The target is a heavy metal-associated domain-containing protein from Ferrovibrio.

Its sequence: MYVLSIEGMTCEACKRAISTAIGLAAPGIPFEVDLARNQVRFNALPTTAQATVRNAIRDAGYGILETGSR

Our starting nanobody, numbered sequentially along the chain: QVQLQESGGGLVQAGSSLRLACAATGSTSSIFIMGWYRQAPGKQRGMVAIILRRGSAFYADSVKGRFTISRDNAKNTVYLQMNSLKPEDTATYYCHALAVSGRSPSGRAYDYWGQGTQVTVSS

Computed backbone of the complex, before any changes:
Amino acid sequence: MYVLSIEGMTCEACKRAISTAIGLAAPGIPFEVDLARNQVRFNALPTTAQATVRNAIRDAGYGILETGSR
Amino acid sequence: QVQLQESGGGLVQAGSSLRLACAATGSTSSIFIMGWYRQAPGKQRGMVAIILRRGSAFYADSVKGRFTISRDNAKNTVYLQMNSLKPEDTATYYCHALAVSGRSPSGRAYDYWGQGTQVTVSS
């Protein structure tokens, strides 16, 4: 499981922008956007796609929190 | 409230180039994603190219290497440069914008579409 904590994902509408960006960056890879936890979760995200997904989220205008987590 | 105005479509021969433009007006700071979609008769509307707020671009496989999407933030305009056009590129091309009204929990997502511009590529 690969989990990203998202800064600025504060509304249902934000889920759409983030979901669109992830779908473009990692086509065909399932994910869940959890607004209540401010998280995007992947059952499995290949290492080769991780930077691309993170960059797409940032390029859509959202931050990724890296504090205290692996 | 965002308005999208497309331009640049036309009838061209295969192998030619066209450049589409989509000018956005109104609450353009709320736009997160812009892109071009196309629809041929009898087909579903499909993604052609999408550009994110900070300039990352994504393309349908059928247009990679031939089409380039770009953004001029000073003019609030997105362009689609279409090179090496093929008859299968014939379609109505629609500009799309995804906007989010604020970042509060009550923020809403809005899809804005242009009226479409026809691109016809003859053999």
């Amino acid at each position: 499981m690969y989990v990203l904590s998202i800064e600025g994902m504060t509304c249902e509408a934000c889920k759409r922008a983030i979901s669109t960006a992830i779908g473009l960056a990692a086509p065909g890879i399932p994910f869940e956007v959890d607004l209540a936890r401010n998280q995007v979760r992947f059952n499995a995200l290949p290492t080769t796609a991780q930077a691309t997904v993170r960059n797409a989220i940032r390029d859509a205008g959202y931050g990724i929190l890296e504090t205290g987590s692996r | 409230q965002v308005q999208l105005q497309e331009s640049g479509g036309g009838l061209v021969q295969a192998g030619s180039s066209l450049r589409l433009a989509c000018a956005a007006t109104g609450s353009t700071s709320s736009i997160f994603i812009m892109g071009w979609y196309r629809q041929a008769p009898g087909k579903q509307r499909g993604m052609v190219a999408i550009i994110l707020r900070r300039g990352s671009a994504f393309y349908a496989d059928s247009v990679k290497g031939r089409f380039t999407i770009s953004r001029d933030n000073a003019k609030n305009t997105v362009y689609l440069q279409m090179n090496s056009l093929k008859p299968e590129d014939t379609a109505t091309y629609y500009c799309h914008a995804l906007a989010v009204s604020g970042r509060s929990p009550s923020g809403r997502a809005y899809d804005y579409w242009g009226q479409g511009t026809q691109v016809t590529v003859s053999s």

Every structure and every effect on binding you'll meet here is a computer prediction, with nothing measured.

## Variant 1: position 32

We begin in the binder's CDR1 loop, with leucine in place of Phe32, whose ring rests on target Ala17, Ala60 and Tyr62. Here the change sharply raises predicted binding, and this becomes the parent, the design we build on.

Leucine sits on target Ala13 and Ala17. Binder Arg103 loses its hydrogen bonds, but Leu52 packs more widely and Gly107 gains a backbone hydrogen bond to target Ala13. The smaller side chain may let the loops settle closer.

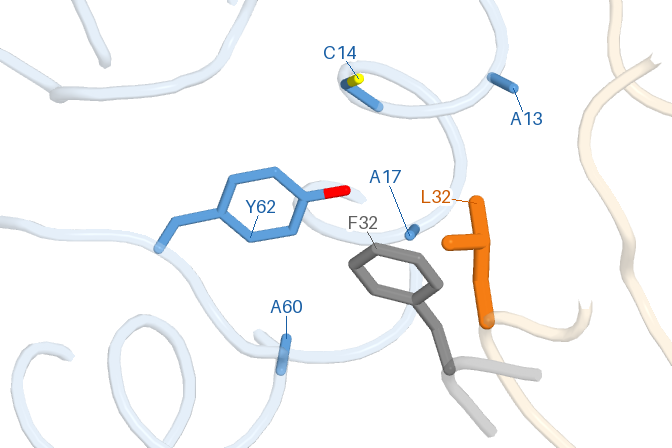
Leucine (orange) in place of Phe32 (gray), with target Ala13, Ala17, Ala60 and Tyr62 (blue). Here and below, any dashes link polar atoms that lie close in one sampled model; the text counts only contacts that most of the models share.

## Variant 2: position 108

In CDR3, we try glutamate in place of Arg108, which only grazes target Ala13. If you make this change, predicted binding goes up, so we carry it forward.

Binder Ser106 gains a backbone hydrogen bond to target Glu12. The glutamate itself merely brushes target Glu12 and Ala13, so its own contacts don't explain the gain.

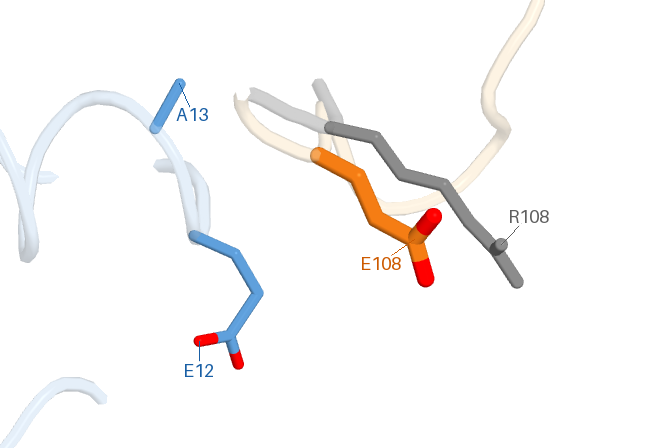
Glutamate in place of Arg108, near target Glu12 and Ala13.

## Variant 3: positions 52, 100 and 106

Now take isoleucine in place of Leu52, glycine in place of Val100 and threonine in place of Ser106. Leu52, in CDR2, covers target Ala21, Ala56, Asp59 and Ala60; Val100 meets target Ala13, and Ser106 bonds to target Glu12. If these are introduced, binding is expected to weaken greatly.

All three positions lose contact, and backbone bonds to target Asp59 and Ala13 disappear. We can't single out one change.

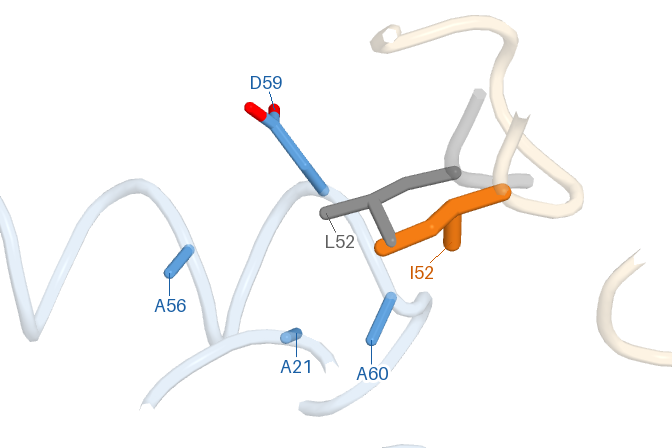
Isoleucine in place of Leu52, with target Ala21, Ala56, Asp59 and Ala60.

## Variant 4: position 53

Consider phenylalanine in place of Arg53, whose backbone hydrogen-bonds to that of target Asp59. Introducing it greatly decreases predicted affinity.

The ring lies against target Ala60, but that bond goes, and binder Leu52 and Val100 lose packing. A rigid ring probably shifts CDR2.

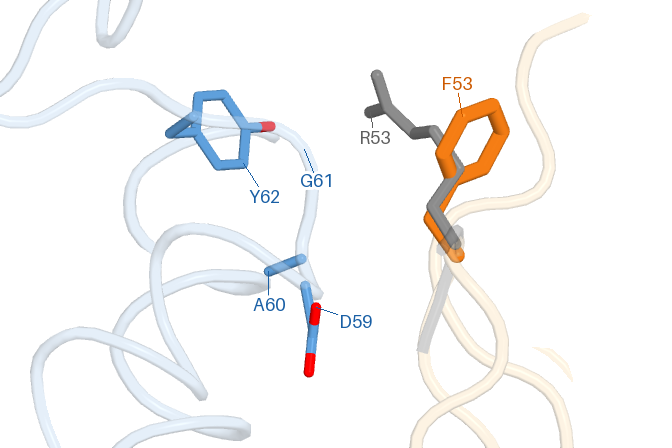
Phenylalanine in place of Arg53, beside target Asp59 through Tyr62.

## Variant 5: position 106

What about alanine in place of Ser106, the CDR3 residue bonded to target Glu12's backbone? It seems not to matter for predicted binding, and we keep the parent.

Alanine only skims target Cys11 and Glu12, suggesting that this bond is dispensable.

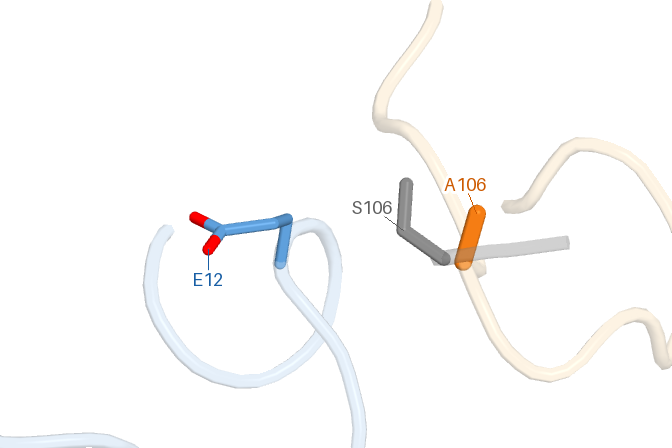
Alanine in place of Ser106, near target Glu12.

## Variant 6: positions 32, 56 and 98

We combine isoleucine in place of Leu32, threonine in place of Ser56 and tyrosine in place of Leu98. Between them, the leucines cover target Ala13, Arg16 and Ala17, while the serine hydrogen-bonds to target Asp59. Here the changes lower modelled binding substantially.

New hydrogen bonds reach target Ala13 and Asp59, yet binder Ile33 and Leu52 lose some packing. Altered shapes may spoil the fit, though no single change is isolated.

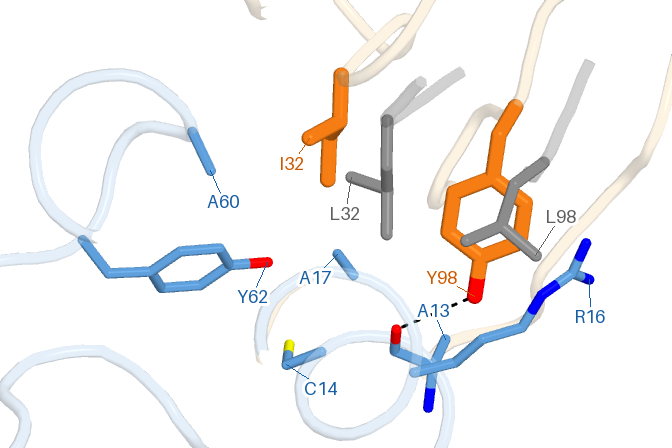
Isoleucine in place of Leu32 and tyrosine in place of Leu98, with target Ala13, Arg16, Ala17 and Ala60.

## Variant 7: positions 52, 58 and 107

Next come arginine in place of Leu52, leucine in place of Phe58 and tyrosine in place of Gly107. The originals respectively touch the target's alanine-rich patch, its Leu24 and Ala25, and its Ala13 backbone. If you make these changes, predicted binding goes far down.

No reliable bound arrangement emerges. Putting a charge on that nonpolar patch is one possible cause.

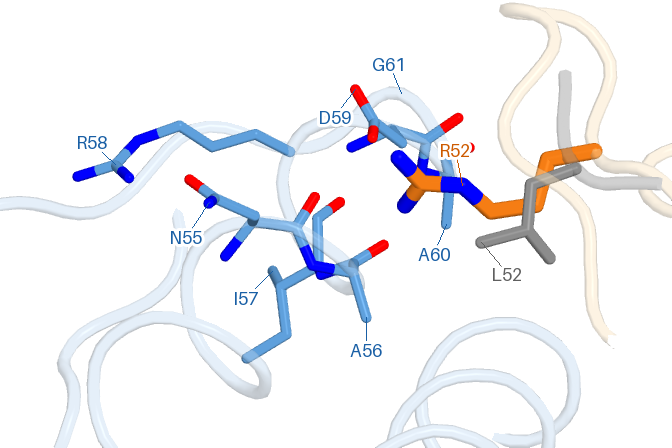
Arginine in place of Leu52, laid onto the parent's pose, near target Asn55 through Gly61.

## Variant 8: position 53

Try lysine in place of Arg53, the backbone partner of target Asp59. If it is introduced, binding is predicted to stay about the same, so the parent stands.

Lysine keeps the bond and also touches target Ala60. Unlike phenylalanine, another flexible, positive side chain apparently preserves the loop's shape.

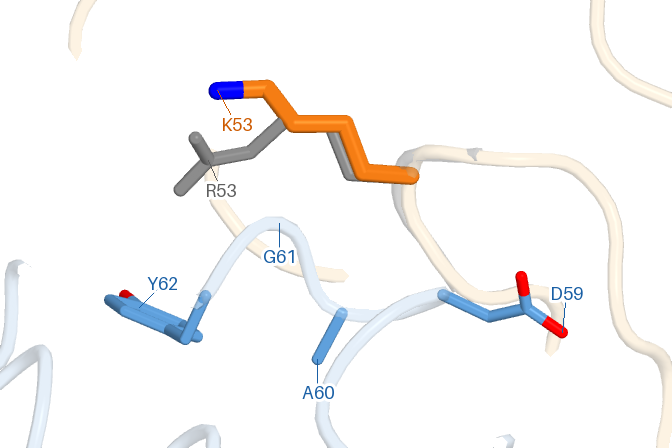
Lysine in place of Arg53, beside target Asp59 through Tyr62.

## Variant 9: position 111

In CDR3, we put threonine in place of Asp111, which forms a salt bridge with target Arg16. Introducing it decreases computed affinity steeply.

The complex can no longer be placed with confidence. Neutral threonine cannot supply the charge pairing, which likely anchors this loop.

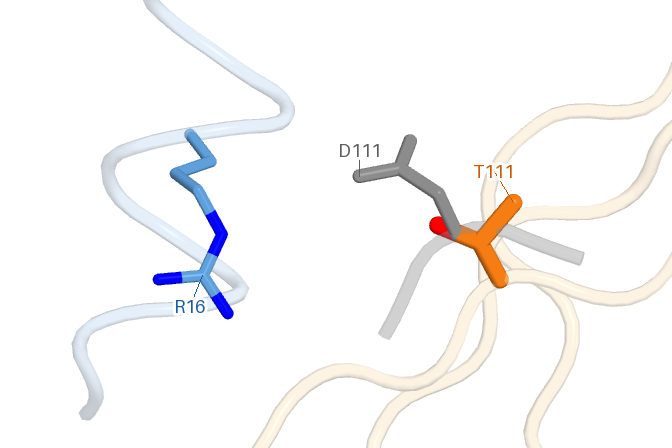
Threonine in place of Asp111, with target Arg16.

## Variant 10: position 56

Now we isolate threonine in place of Ser56, which hydrogen-bonds to target Asp59. It seems to make no difference to predicted binding, and we don't adopt it.

Both bond and packing persist, presumably because threonine also offers a hydroxyl. That points toward the other changes in variant 6.

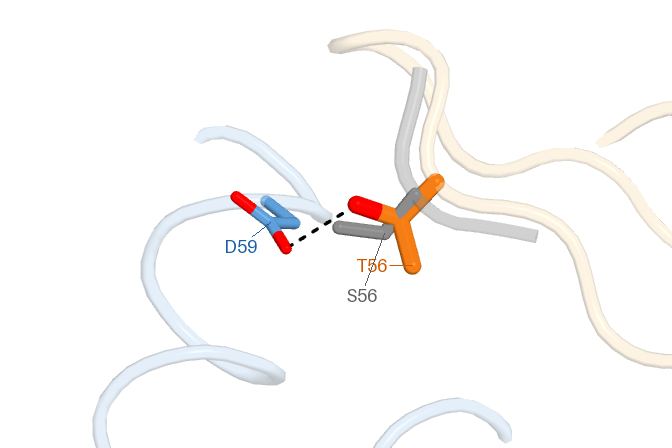
Threonine in place of Ser56, with target Asp59.

## Variant 11: position 50

Take valine in place of Ile50, a CDR2 residue leaning on target Leu24. Here the change keeps predicted binding steady, and the parent stays.

Valine still reaches that leucine, so a slightly shorter hydrophobic side chain appears sufficient.

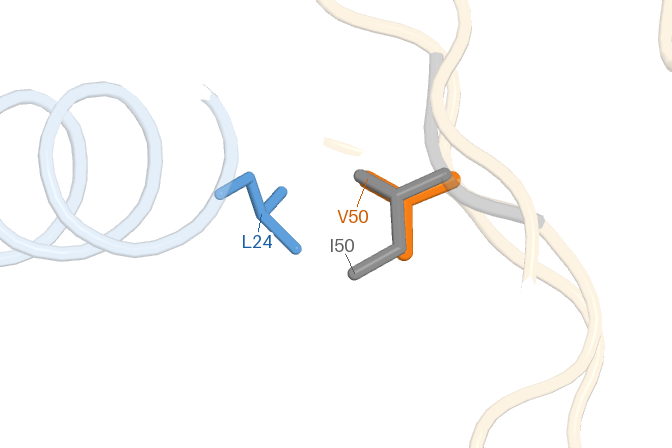
Valine in place of Ile50, with target Leu24.

## Variant 12: position 109

Next is valine in place of Ala109, where CDR3 meets target Ala13 and Arg16. If you make this change, modelled binding goes down markedly.

Valine holds no lasting contact, and binder Ser106 and Gly107 lose their backbone bonds. Extra bulk probably pushes the loop off the target's helix.

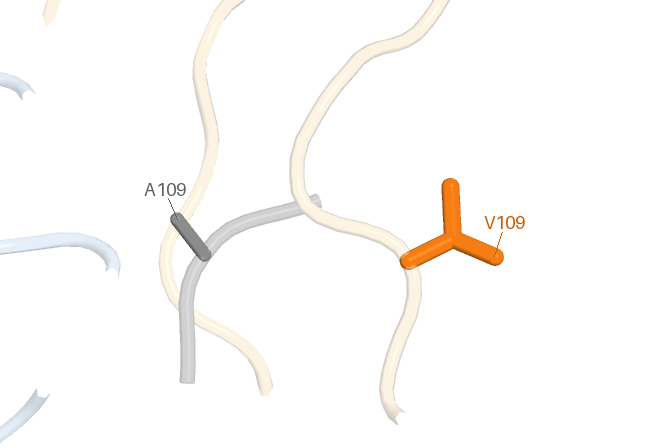
Valine in place of Ala109, with the parent laid onto the new pose and no target residue close enough to draw.

## Variant 13: position 52

We test isoleucine in place of Leu52 alone, where leucine spans target Ala21, Ala56, Asp59 and Ala60. If it is introduced, predicted binding weakens severely.

Isoleucine reaches only target Asp59 and Ala60, and binder Arg53 loses its backbone bond. Branching nearer the backbone seems to fit poorly, which could account for variant 3.

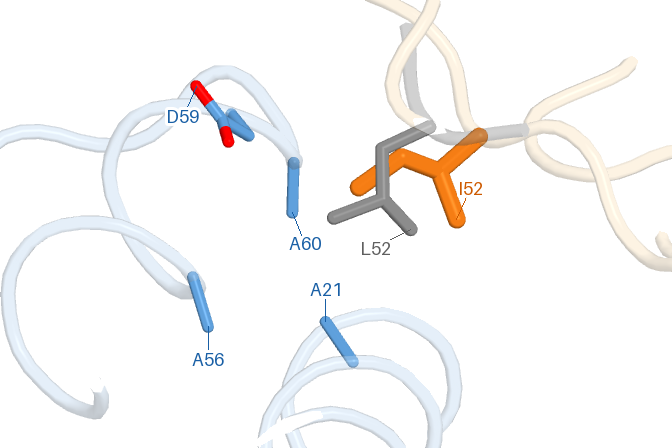
Isoleucine in place of Leu52, with target Ala21, Ala56, Asp59 and Ala60.

## Variant 14: position 98

Consider tryptophan in place of Leu98, which lies on target Arg16 and Ala17. Introducing it into CDR3 greatly decreases expected affinity.

There's no dependable pose to inspect. Together with variant 6's tyrosine, this suggests too little room for a large ring.

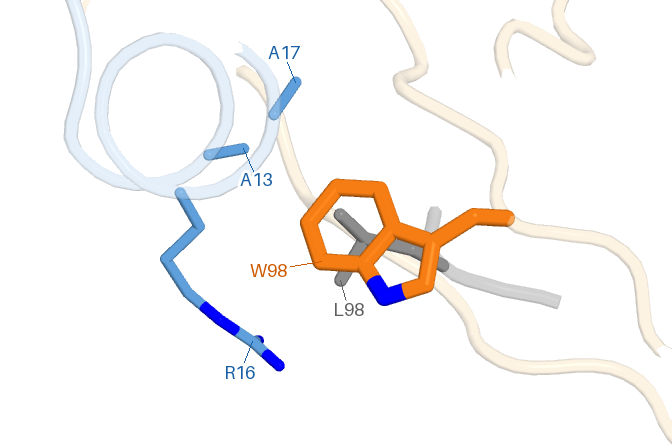
Tryptophan in place of Leu98, with target Ala13, Arg16 and Ala17.

## Variant 15: position 109

How about leucine in place of Ala109, against target Ala13 and Arg16? It seems to hurt predicted binding badly.

The binder finds no convincing placement. As with valine, the side chain is probably too large.

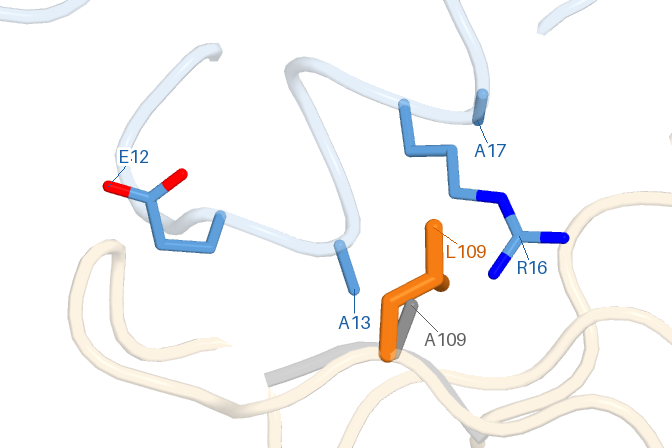
Leucine in place of Ala109, laid onto the parent's pose, near target Glu12, Ala13, Arg16 and Ala17.

## Variant 16: positions 53, 103 and 110

We combine lysine in place of Arg53, glycine in place of Arg103 and valine in place of Tyr110. Only Arg53 steadily touches the target, at Asp59. Here the changes raise predicted binding, giving us a new parent.

Lysine keeps its bond and adds contact with target Ala60; the other two remain unengaged. Binder Glu108 now presses against target Glu12 despite their like charges. Lysine alone made little difference, so CDR3 reshaping may contribute, but the contacts don't settle it.

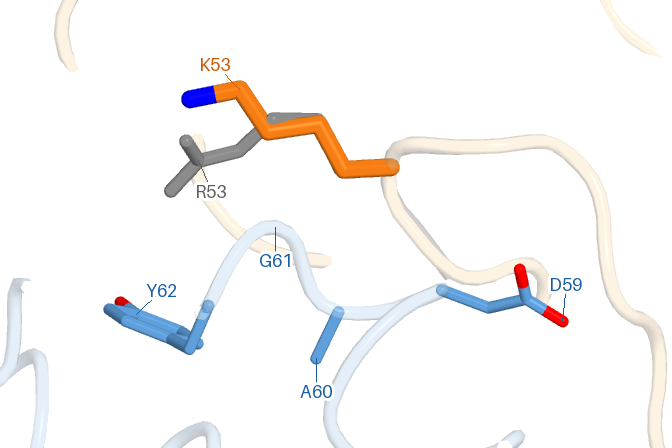
Lysine in place of Arg53, beside target Asp59 through Tyr62.

## Variant 17: positions 32, 108 and 109

Take glutamine in place of Leu32, arginine in place of Glu108 and proline in place of Ala109. Together, the originals cover target Glu12, Ala13, Arg16 and Ala17. If you make these changes, predicted binding goes down.

Glutamine trades target Ala13 for a hydrogen bond to target Tyr62, arginine makes only glancing contact, and proline adds target Glu12. Lost packing may outweigh the additions, though we can't separate the effects.

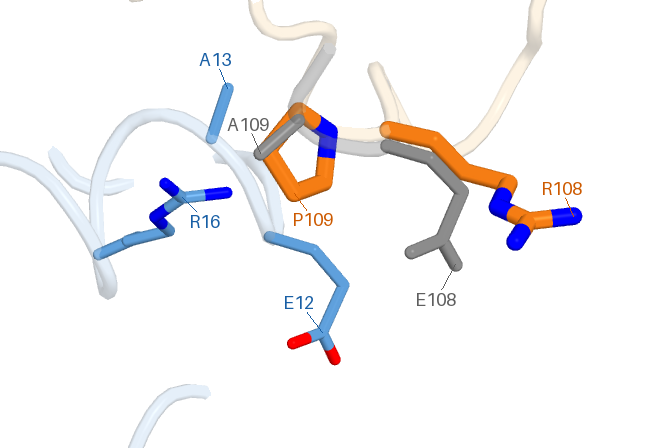
Proline in place of Ala109 and arginine in place of Glu108, with target Glu12, Ala13 and Arg16.

## What this target wants

Our best design is variant 16, predicted to bind far better than the start. It carries Leu32, Lys53, Gly103, Glu108 and Val110.

Its sequence: QVQLQESGGGLVQAGSSLRLACAATGSTSSILIMGWYRQAPGKQRGMVAIILKRGSAFYADSVKGRFTISRDNAKNTVYLQMNSLKPEDTATYYCHALAVSGGSPSGEAVDYWGQGTQVTVSS

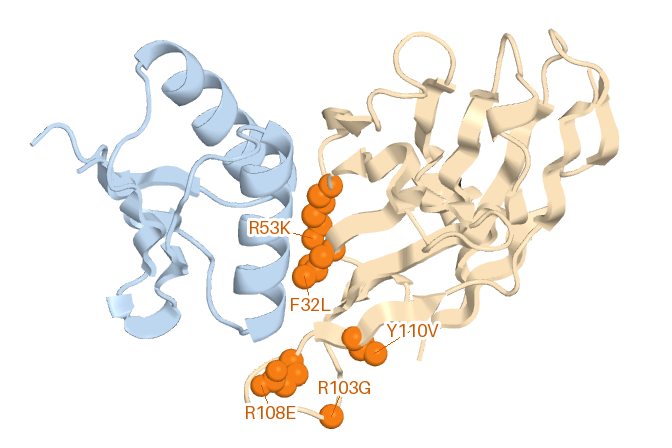
The final complex, with the target pale blue, the binder pale orange and changed side chains as orange spheres.

The predictions favor closely fitted nonpolar side chains against the target's alanine-rich helices: leucine at binder positions 32, 52 and 98, and little alanine at 109. Binder Ile33, Phe58 and Val100 extend that surface, with isoleucine or valine at 50.

Around it, they favor binder Asp111 paired with target Arg16, and glutamate over arginine at binder position 108. Target Asp59 is met by the CDR2 backbone, with arginine or lysine at binder position 53 and a small hydroxyl side chain at 56.

In the binder, they argue against aromatic rings at 32, 53 and 98, isoleucine at 52, bulk at 109 and losing the charge at 111. On this surface, shape appears to count for more than extra hydrogen bonds.